Interviewer: The site on bacterial pantothenate synthetase mixes greasy side chains with charged ones and exposed backbone. How does a binder cover the first kind of surface while accommodating the rest?

The target is: MKMLMMVECPNEPFNALVRAGKVGEVIGRILESIKPEAAYFTEQDGQRGGIFLIDVQDSSQIPSFAEPFFLNFDATCKFRLVMSPQDLQRAGLEALGNTWG

The starting minibinder, 93 residues long, is: SMLRLEIDFAGMTGEEIRGSFSEQMRRVGEAVAEVAPDEQVLIVISAEATDEKQENQLLIFASLAKFVHPGRVRVRVDPDSPVPEALRREIAS

Co-folded model of the target and the binder:
């Protein structure tokens, strides 16, 4: 099951880790652990963040993706289920449109 | 006279490249700390990129280094590294 994990980091402790020269190492350890299929780095409204495409097999895995960001960055993490084009093709949209359209 | 940091990913799979991110990013942070605030670090990557997983991990590494050290690092692939030209240009951009 593919999900986007959208992470927003407050400027502190992010800035503290930048000044200590530790931020790259910390993010590196997180990427080693969560193994995202794709990673995008963002800055919006003065806050750093990332968007990570992850494969979630079971709901019990959610803390393993989020806790590294919670504990290292006081971050917020939002998860959005996404569909591949192949997932959409299997969804039966024509039949659904006939039933509800 | 720009501080040069050499990072060797040659012979590594995409998984091994990712598994070294924390260590290599620590080295980047130390190099940036050694130069004056108005100076930059040149990161030179040695790599063999023969599959999509290797290419993806090299791009993530280069992007992460630039993201966490804005204006402090430049990333290049060693001229002798056998990587696709498109990847070389993307890492250097």
């Amino acid at each position: 099951m593919k999900m986007l994990m959208m992470v927003e980091c407050p400027n502190e402790p992010f800035n503290a880790l930048v000044r200590a020269g530790k931020v790259g190492e910390v993010i590196g350890r997180i990427l080693e652990s969560i193994k995202p299929e794709a990673a995008y780095f963002t800055e919006q409204d003065g806050q750093r963040g990332g968007i990570f495409l992850i494969d979630v097999q079971d709901s019990s895995q959610i803390p393993s993706f989020a806790e590294p960001f919670f504990l290292n960055f006081d971050a917020t993490c939002k998860f959005r289920l996404v569909m591949s084009p192949q997932d959409l093709q299997r969804a039966g949209l024509e039949a659904l449109g006939n039933t509800w359209g | 006279s720009m501080l040069r940091l050499e990072i060797d990913f040659a012979g590594m799979t995409g998984e091994e490249i990712r598994g070294s991110f924390s260590e290599q990013m620590r080295r980047v942070g130390e190099a940036v700390a050694e130069v004056a605030p108005d100076e930059q670090v040149l990161i030179v990557i040695s790599a063999e990129a023969t599959d999509e997983k290797q290419e993806n991990q090299l791009l993530i590494f280069a992007s992460l280094a630039k993201f966490v050290h804005p204006g402090r690092v430049r990333v290049r692939v060693d001229p002798d590294s056998p990587v696709p030209e498109a990847l070389r240009r993307e890492i250097a951009s």

Designer: It brings two helices to the site. The first lies mainly along a target helix, and the second reaches across to the neighbouring strands. Every structure and outcome here is a computer prediction, with nothing measured. Each mutant is compared with the template, meaning the best design so far.

Interviewer: After M25R and V68I, how well does this binder bind?

Designer: Far less well, the prediction says, so the template stays. In the binder, M25 on the first helix rests against target G24, and V68 on the second meets target V23 and G24. The mutant has no reliable placement. Glycine allows a close approach, so added charge or bulk may fit badly there.

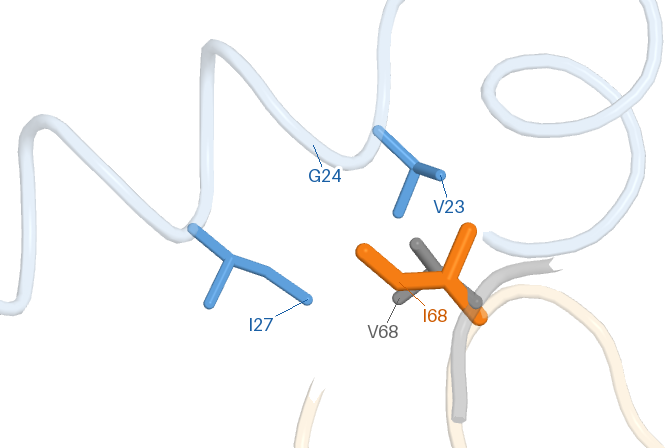
V68I near target V23, G24 and I27, with the old side chain gray, the new one orange and target residues blue. Here and below, any dashes link polar atoms that lie close in one sampled model; a bond that most other predictions lack is treated as absent in the text.

Interviewer: How do S22G and S63W affect the bound state?

Designer: They are predicted to stabilise it, and this mutant becomes the template. On the first helix, glycine gives up serine's hydrogen bond to the target E25 backbone and its contact with target R29, but keeps its own backbone bond to target E32. Binder F21 loses its bond to that glutamate. On the second helix, tryptophan lies against target F41, as serine does. Neither replacement can take sole credit.

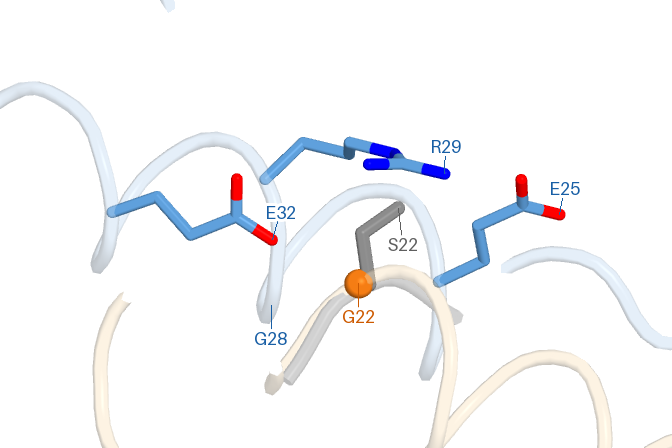
S22G beside target E25, G28, R29 and E32.

Interviewer: Any binding penalty from R26K with V68I?

Designer: Yes, a large predicted one, and both are dropped. Binder R26, on the first helix, leans on target E25, and binder V68 covers target V23 and G24, but the mutant's position is too uncertain to assign contacts. V68I appears in both poor mutants so far, which suggests crowding without isolating it.

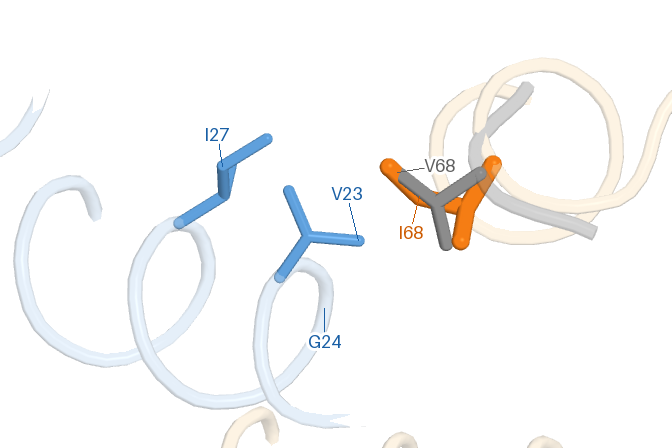
V68I with target V23, G24 and I27.

Interviewer: Do M25Q and L64P favour or disfavour binding?

Designer: They strongly disfavour it in the model, so the template holds. Binder M25 normally covers target G24, and binder L64 sits against target I27 and F41. No dependable complex emerges for the mutant. Proline may distort the second helix, while glutamine brings a polar group to a close contact.

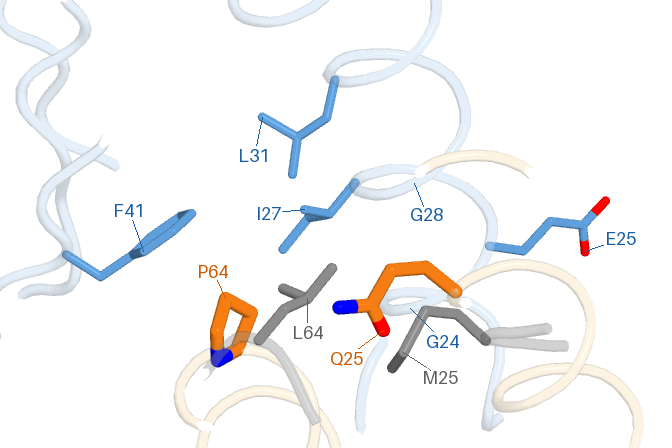
L64P and M25Q among target G24, E25, I27, G28, L31 and F41.

Interviewer: Would G19S and M25G tighten or loosen the grip?

Designer: They are expected to loosen it greatly, and neither is kept. On the binder's first helix, G19 only grazes target E32, whereas M25 lies on target G24. The mutant cannot be placed with confidence. Removing the methionine side chain plausibly leaves a gap and makes the helix floppier.

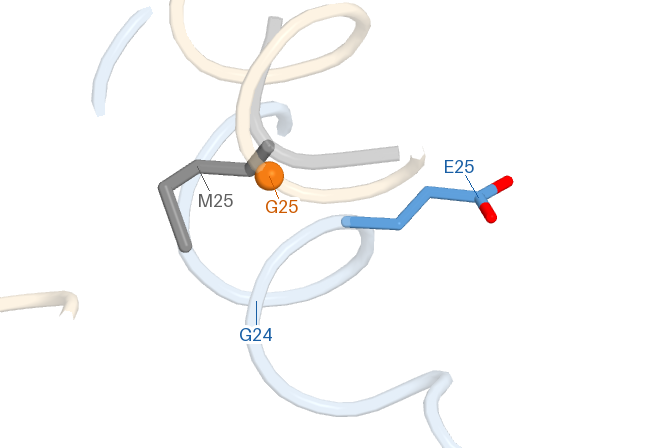
M25G opposite target G24 and E25.

Interviewer: How well does the binder do after R18V?

Designer: It is predicted to bind better, and this is the new template. Valine keeps arginine's contacts from the first helix to target L31 and K35. On the binder's second helix, N56 and Q57 gain hydrogen bonds to the backbone of target E37 and P36 respectively, and I60 reaches target A38. I infer that a compact hydrophobe suits the leucine and avoids putting positive charge beside the lysine.

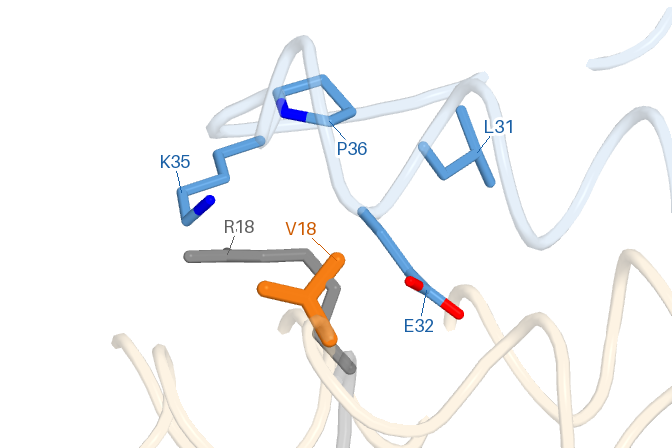
R18V near target L31, E32, K35 and P36.

Interviewer: What does V35I do to the bound state?

Designer: The modelled stability is essentially unaltered, so valine stays. This binder loop position makes no lasting contact with the target with either side chain.

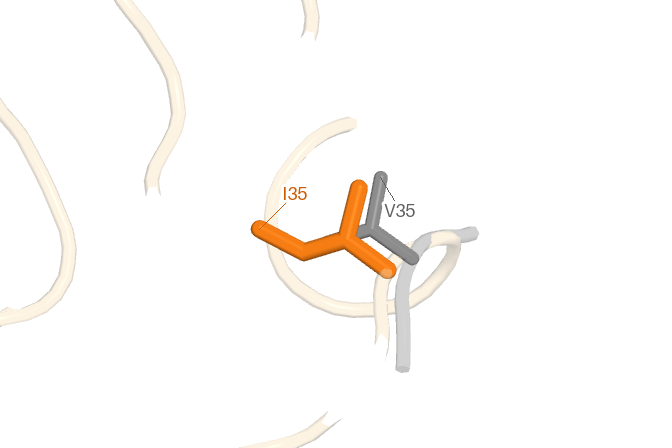
V35I, with no target residue near enough to draw.

Interviewer: Is there a binding penalty from Q57Y?

Designer: None is predicted, and no bonus either, so the template is unchanged. Glutamine on the second helix bonds to the backbone of target P36, and tyrosine bonds to that of target K35 as well. An extra hydrogen bond need not pay, perhaps because it displaces one to water.

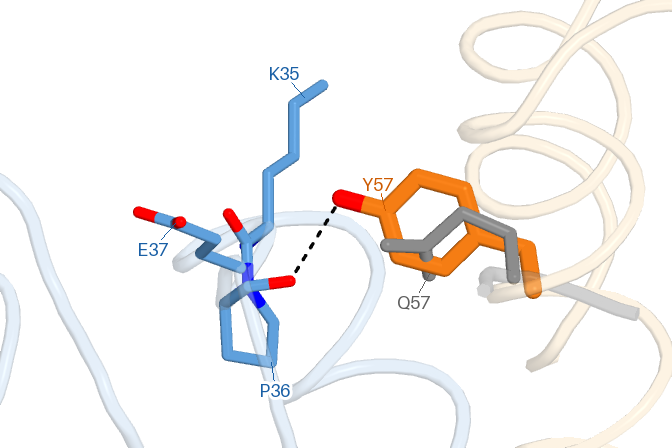
Q57Y alongside target K35, P36 and E37.

Interviewer: Does Q57Y together with H69Y favour or disfavour binding?

Designer: It does neither in the prediction, and the pair is left out. Binder Y57 again bonds to the backbone of target K35 and P36. In a binder loop, Y69 reaches target V23 and the backbone of target G21, where histidine has no steady partner. Binder F67 gains target T42 and E43, but binder V18 loses target L31 and binder V68 loses target G24, so the changes may cancel.

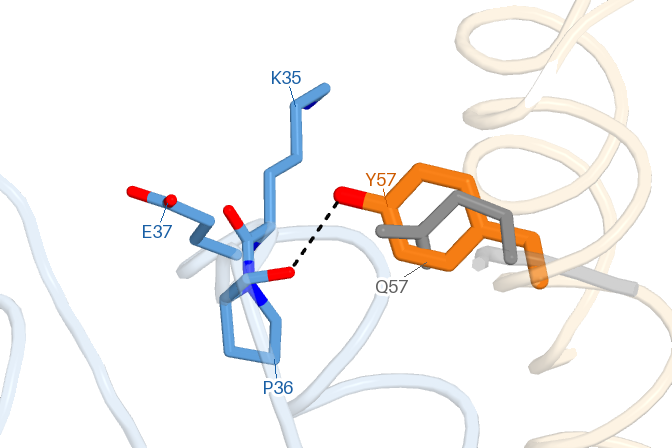
Q57Y in the double mutant, near target K35, P36 and E37.

Interviewer: Would A10S and Q57A tighten or loosen the hold?

Designer: Loosen it considerably, by the model's estimate, so neither carries forward. Binder loop position 10 has no steady target contact either way. Alanine at 57 loses the bond to the target P36 backbone, and binder V18 comes off target L31 and K35. That points towards Q57A, though A10S could affect the fold.

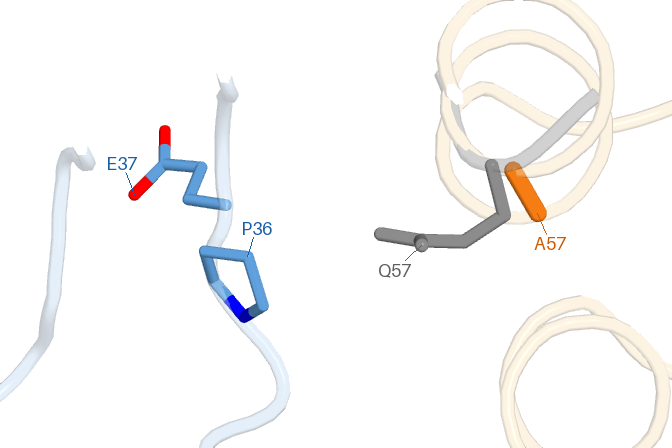
Q57A next to target P36 and E37.

Interviewer: After E55Q and W63S, how well does it bind?

Designer: Better than before, according to the prediction, and the template takes both. They sit on the binder's second helix, where position 55 has no persistent target contact in either form. W63 touches target Y40 and F41, while the restored serine touches only F41. Binder I60 gains target P36, and binder F67 gains target F14. Less bulk may let the helix settle, or losing a negative charge may help.

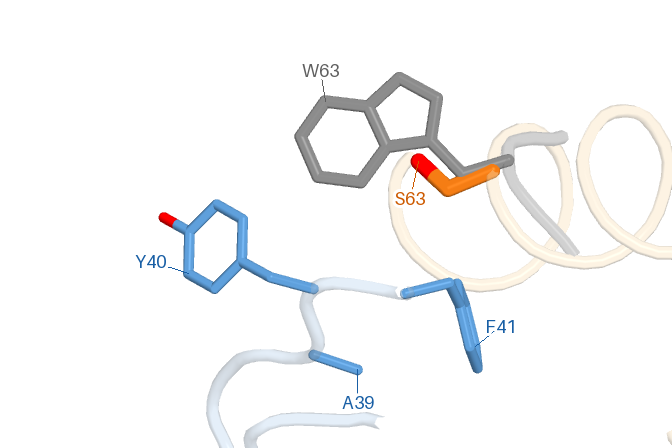
W63S facing target A39, Y40 and F41.

Interviewer: How would you characterise the impact of E15Q and F21W on the bound state?

Designer: It is predicted to be heavily destabilised, so the template stands. On the binder's first helix, Q15 loses glutamate's contact with target K35, while W21 still covers target G28 and L31. Binder V18 loses target L31, and binder N56 and Q57 lose their bonds to the target backbone. The larger ring may wedge the surfaces apart, though the lost charge could matter too.

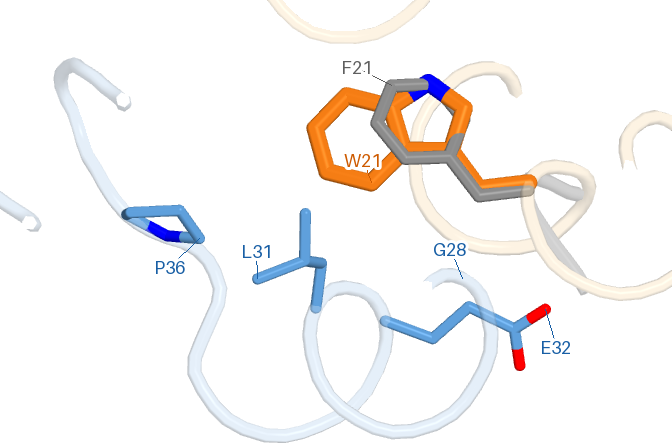
F21W near target G28, L31, E32 and P36.

Interviewer: Any cost to binding from M25N and V68Y?

Designer: Yes, a steep computed penalty, and both are discarded. Binder M25 and V68 converge on target G24, with V68 also on target V23, and the mutant finds no trustworthy arrangement. A short amide and a bulky ring probably match this close junction poorly.

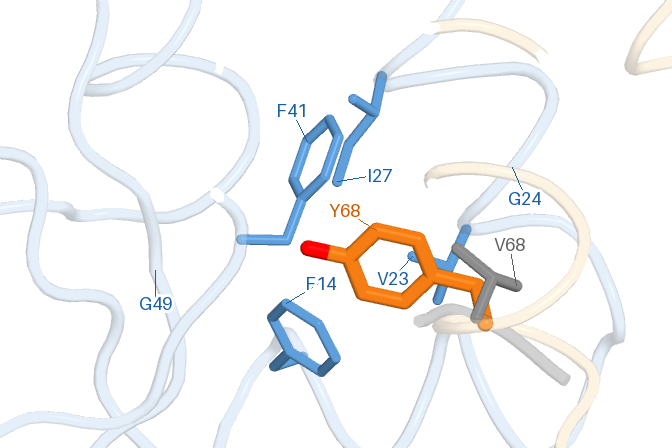
V68Y among target F14, V23, G24, I27, F41 and G49.

Interviewer: Do G19K and F21Y favour or disfavour binding?

Designer: They are predicted to disfavour it strongly, so neither is kept. Binder position 19 still just brushes target E32, and Y21 stays on target G28 and L31. Binder E15 and V18 both come off target K35, and V18 also off target L31, suggesting a displaced first helix.

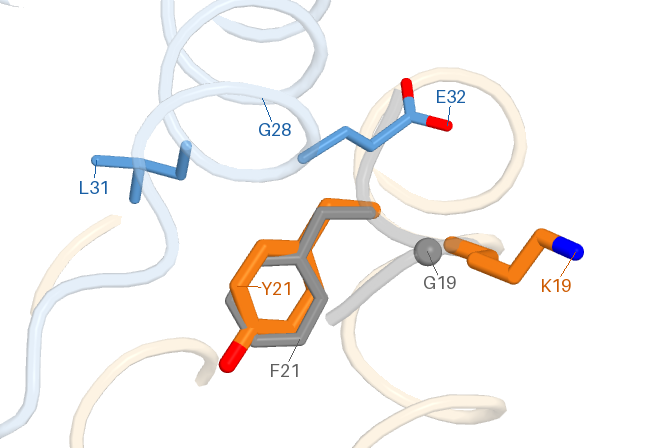
F21Y and G19K beside target G28, L31 and E32.

Interviewer: Would V18Y and F67N tighten or loosen the grip?

Designer: Loosen it sharply, in the model, and the template remains. Binder Y18 keeps target L31 and K35 and adds packing and a backbone bond at target P36, which binder Q57 and I60 lose. On the binder's second helix, F67 spans target F14, F41 and R48, whereas asparagine reaches only F41. Either crowding or lost aromatic coverage could be responsible.

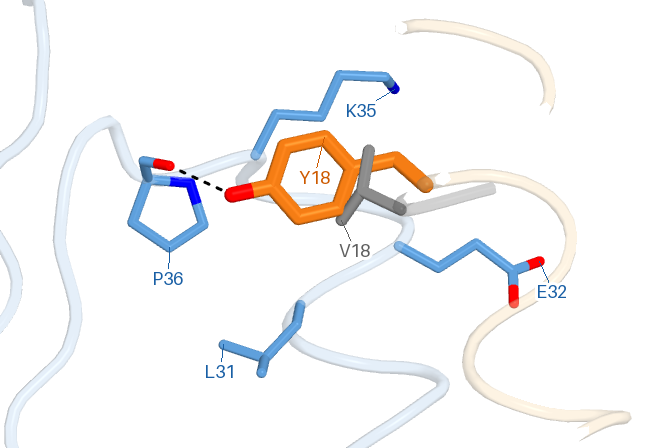
V18Y near target L31, E32, K35 and P36.

Interviewer: How well does it bind with V18S and N56R?

Designer: Less well, the prediction suggests, so both are set aside. Serine loses valine's contacts with target L31 and K35 and only skims target E32. Arginine keeps asparagine's bond to the target E37 backbone and also lies against that residue, but binder Q57 and I60 lose target P36. Lost hydrophobic contact is a plausible cause.

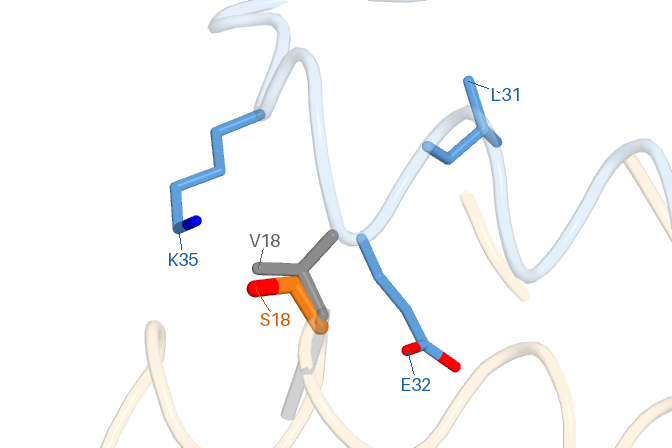
V18S with target L31, E32 and K35.

Interviewer: What is the impact of E15L and N56D on the bound state?

Designer: The modelled complex is destabilised, and the template stays. Leucine touches target K35 as glutamate does, but without the opposite charge. Aspartate loses the bond to the target E37 backbone and may be repelled by that glutamate.

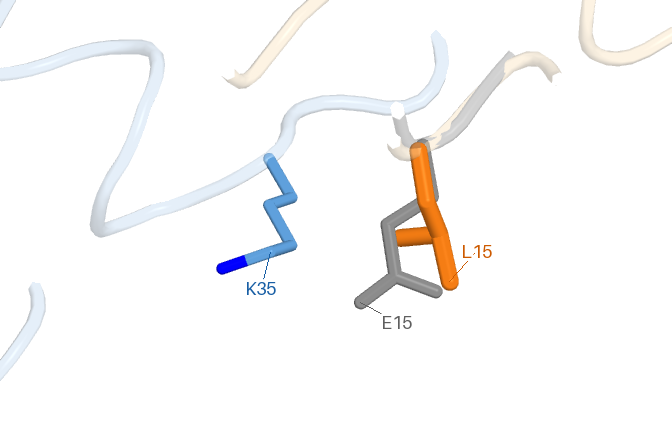
E15L beside target K35.

Interviewer: Any binding penalty from G22N?

Designer: Yes, a predicted penalty, so glycine remains. Asparagine keeps the backbone bond to target E32 and regains the starting serine's contacts with target E25 and R29. Contacts alone don't explain the result; glycine may let the helices sit closer.

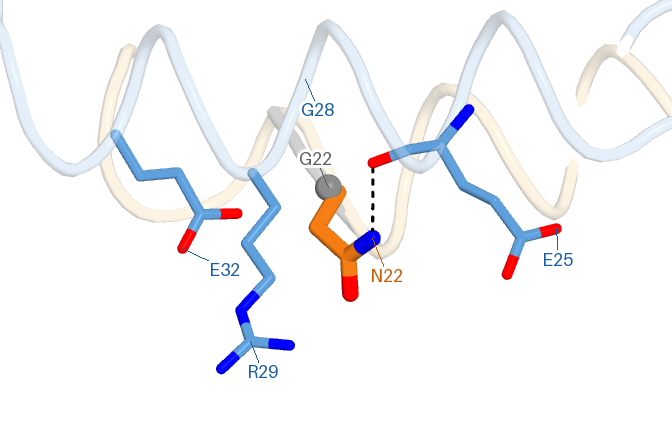
G22N opposite target E25, G28, R29 and E32.

Interviewer: Do E6D and P82R favour or disfavour binding?

Designer: They are expected to do neither, and they are not adopted. These binder positions, in the first strand and a loop, have no sustained target contact before or after.

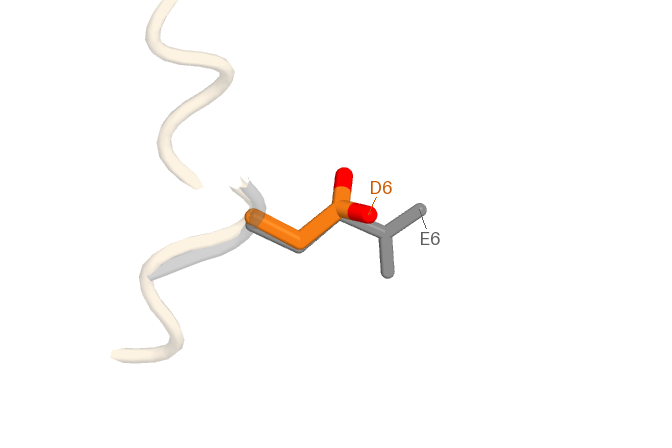
E6D, with no target residue within drawing distance.

Interviewer: Which design comes out best overall?

Designer: The one carrying R18V, S22G and E55Q, with position 63 back to serine. It is predicted to bind far better than the start, with a confidently modelled interface.

Its sequence is: SMLRLEIDFAGMTGEEIVGSFGEQMRRVGEAVAEVAPDEQVLIVISAEATDEKQQNQLLIFASLAKFVHPGRVRVRVDPDSPVPEALRREIAS

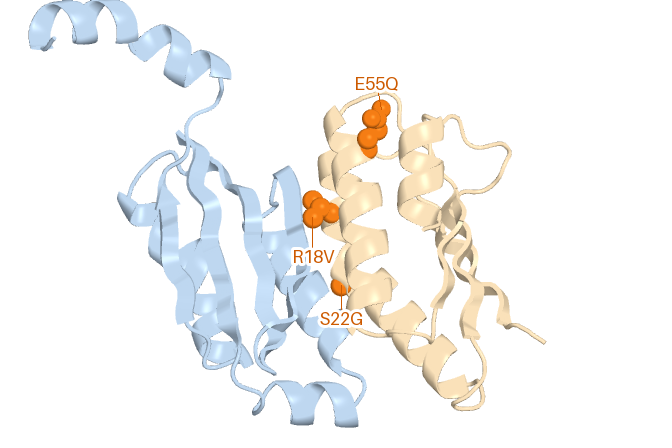
The final complex, with the target pale blue, the binder pale orange and side chains that differ from the start as orange spheres.

Interviewer: What does this target want from a binder?

Designer: The predictions favour a closely fitted hydrophobic centre. Binder M25 and V68 meet over target G24, and binder F21 covers target G28 and L31. Binder I60 lies on target P36, A38 and A39, while binder L64 and aromatic F67 flank target F41, with a small S63 alongside.

At the rim, they favour compact, nonpolar V18, glycine at binder position 22, acidic E15 near target K35, and binder side chains at 56 and 57 that hydrogen bond to the target backbone. They disfavour polar residues or glycine at binder position 25, extra bulk at 21 and 68, proline at 64 and loss of the ring at 67, although those warnings all come from paired replacements.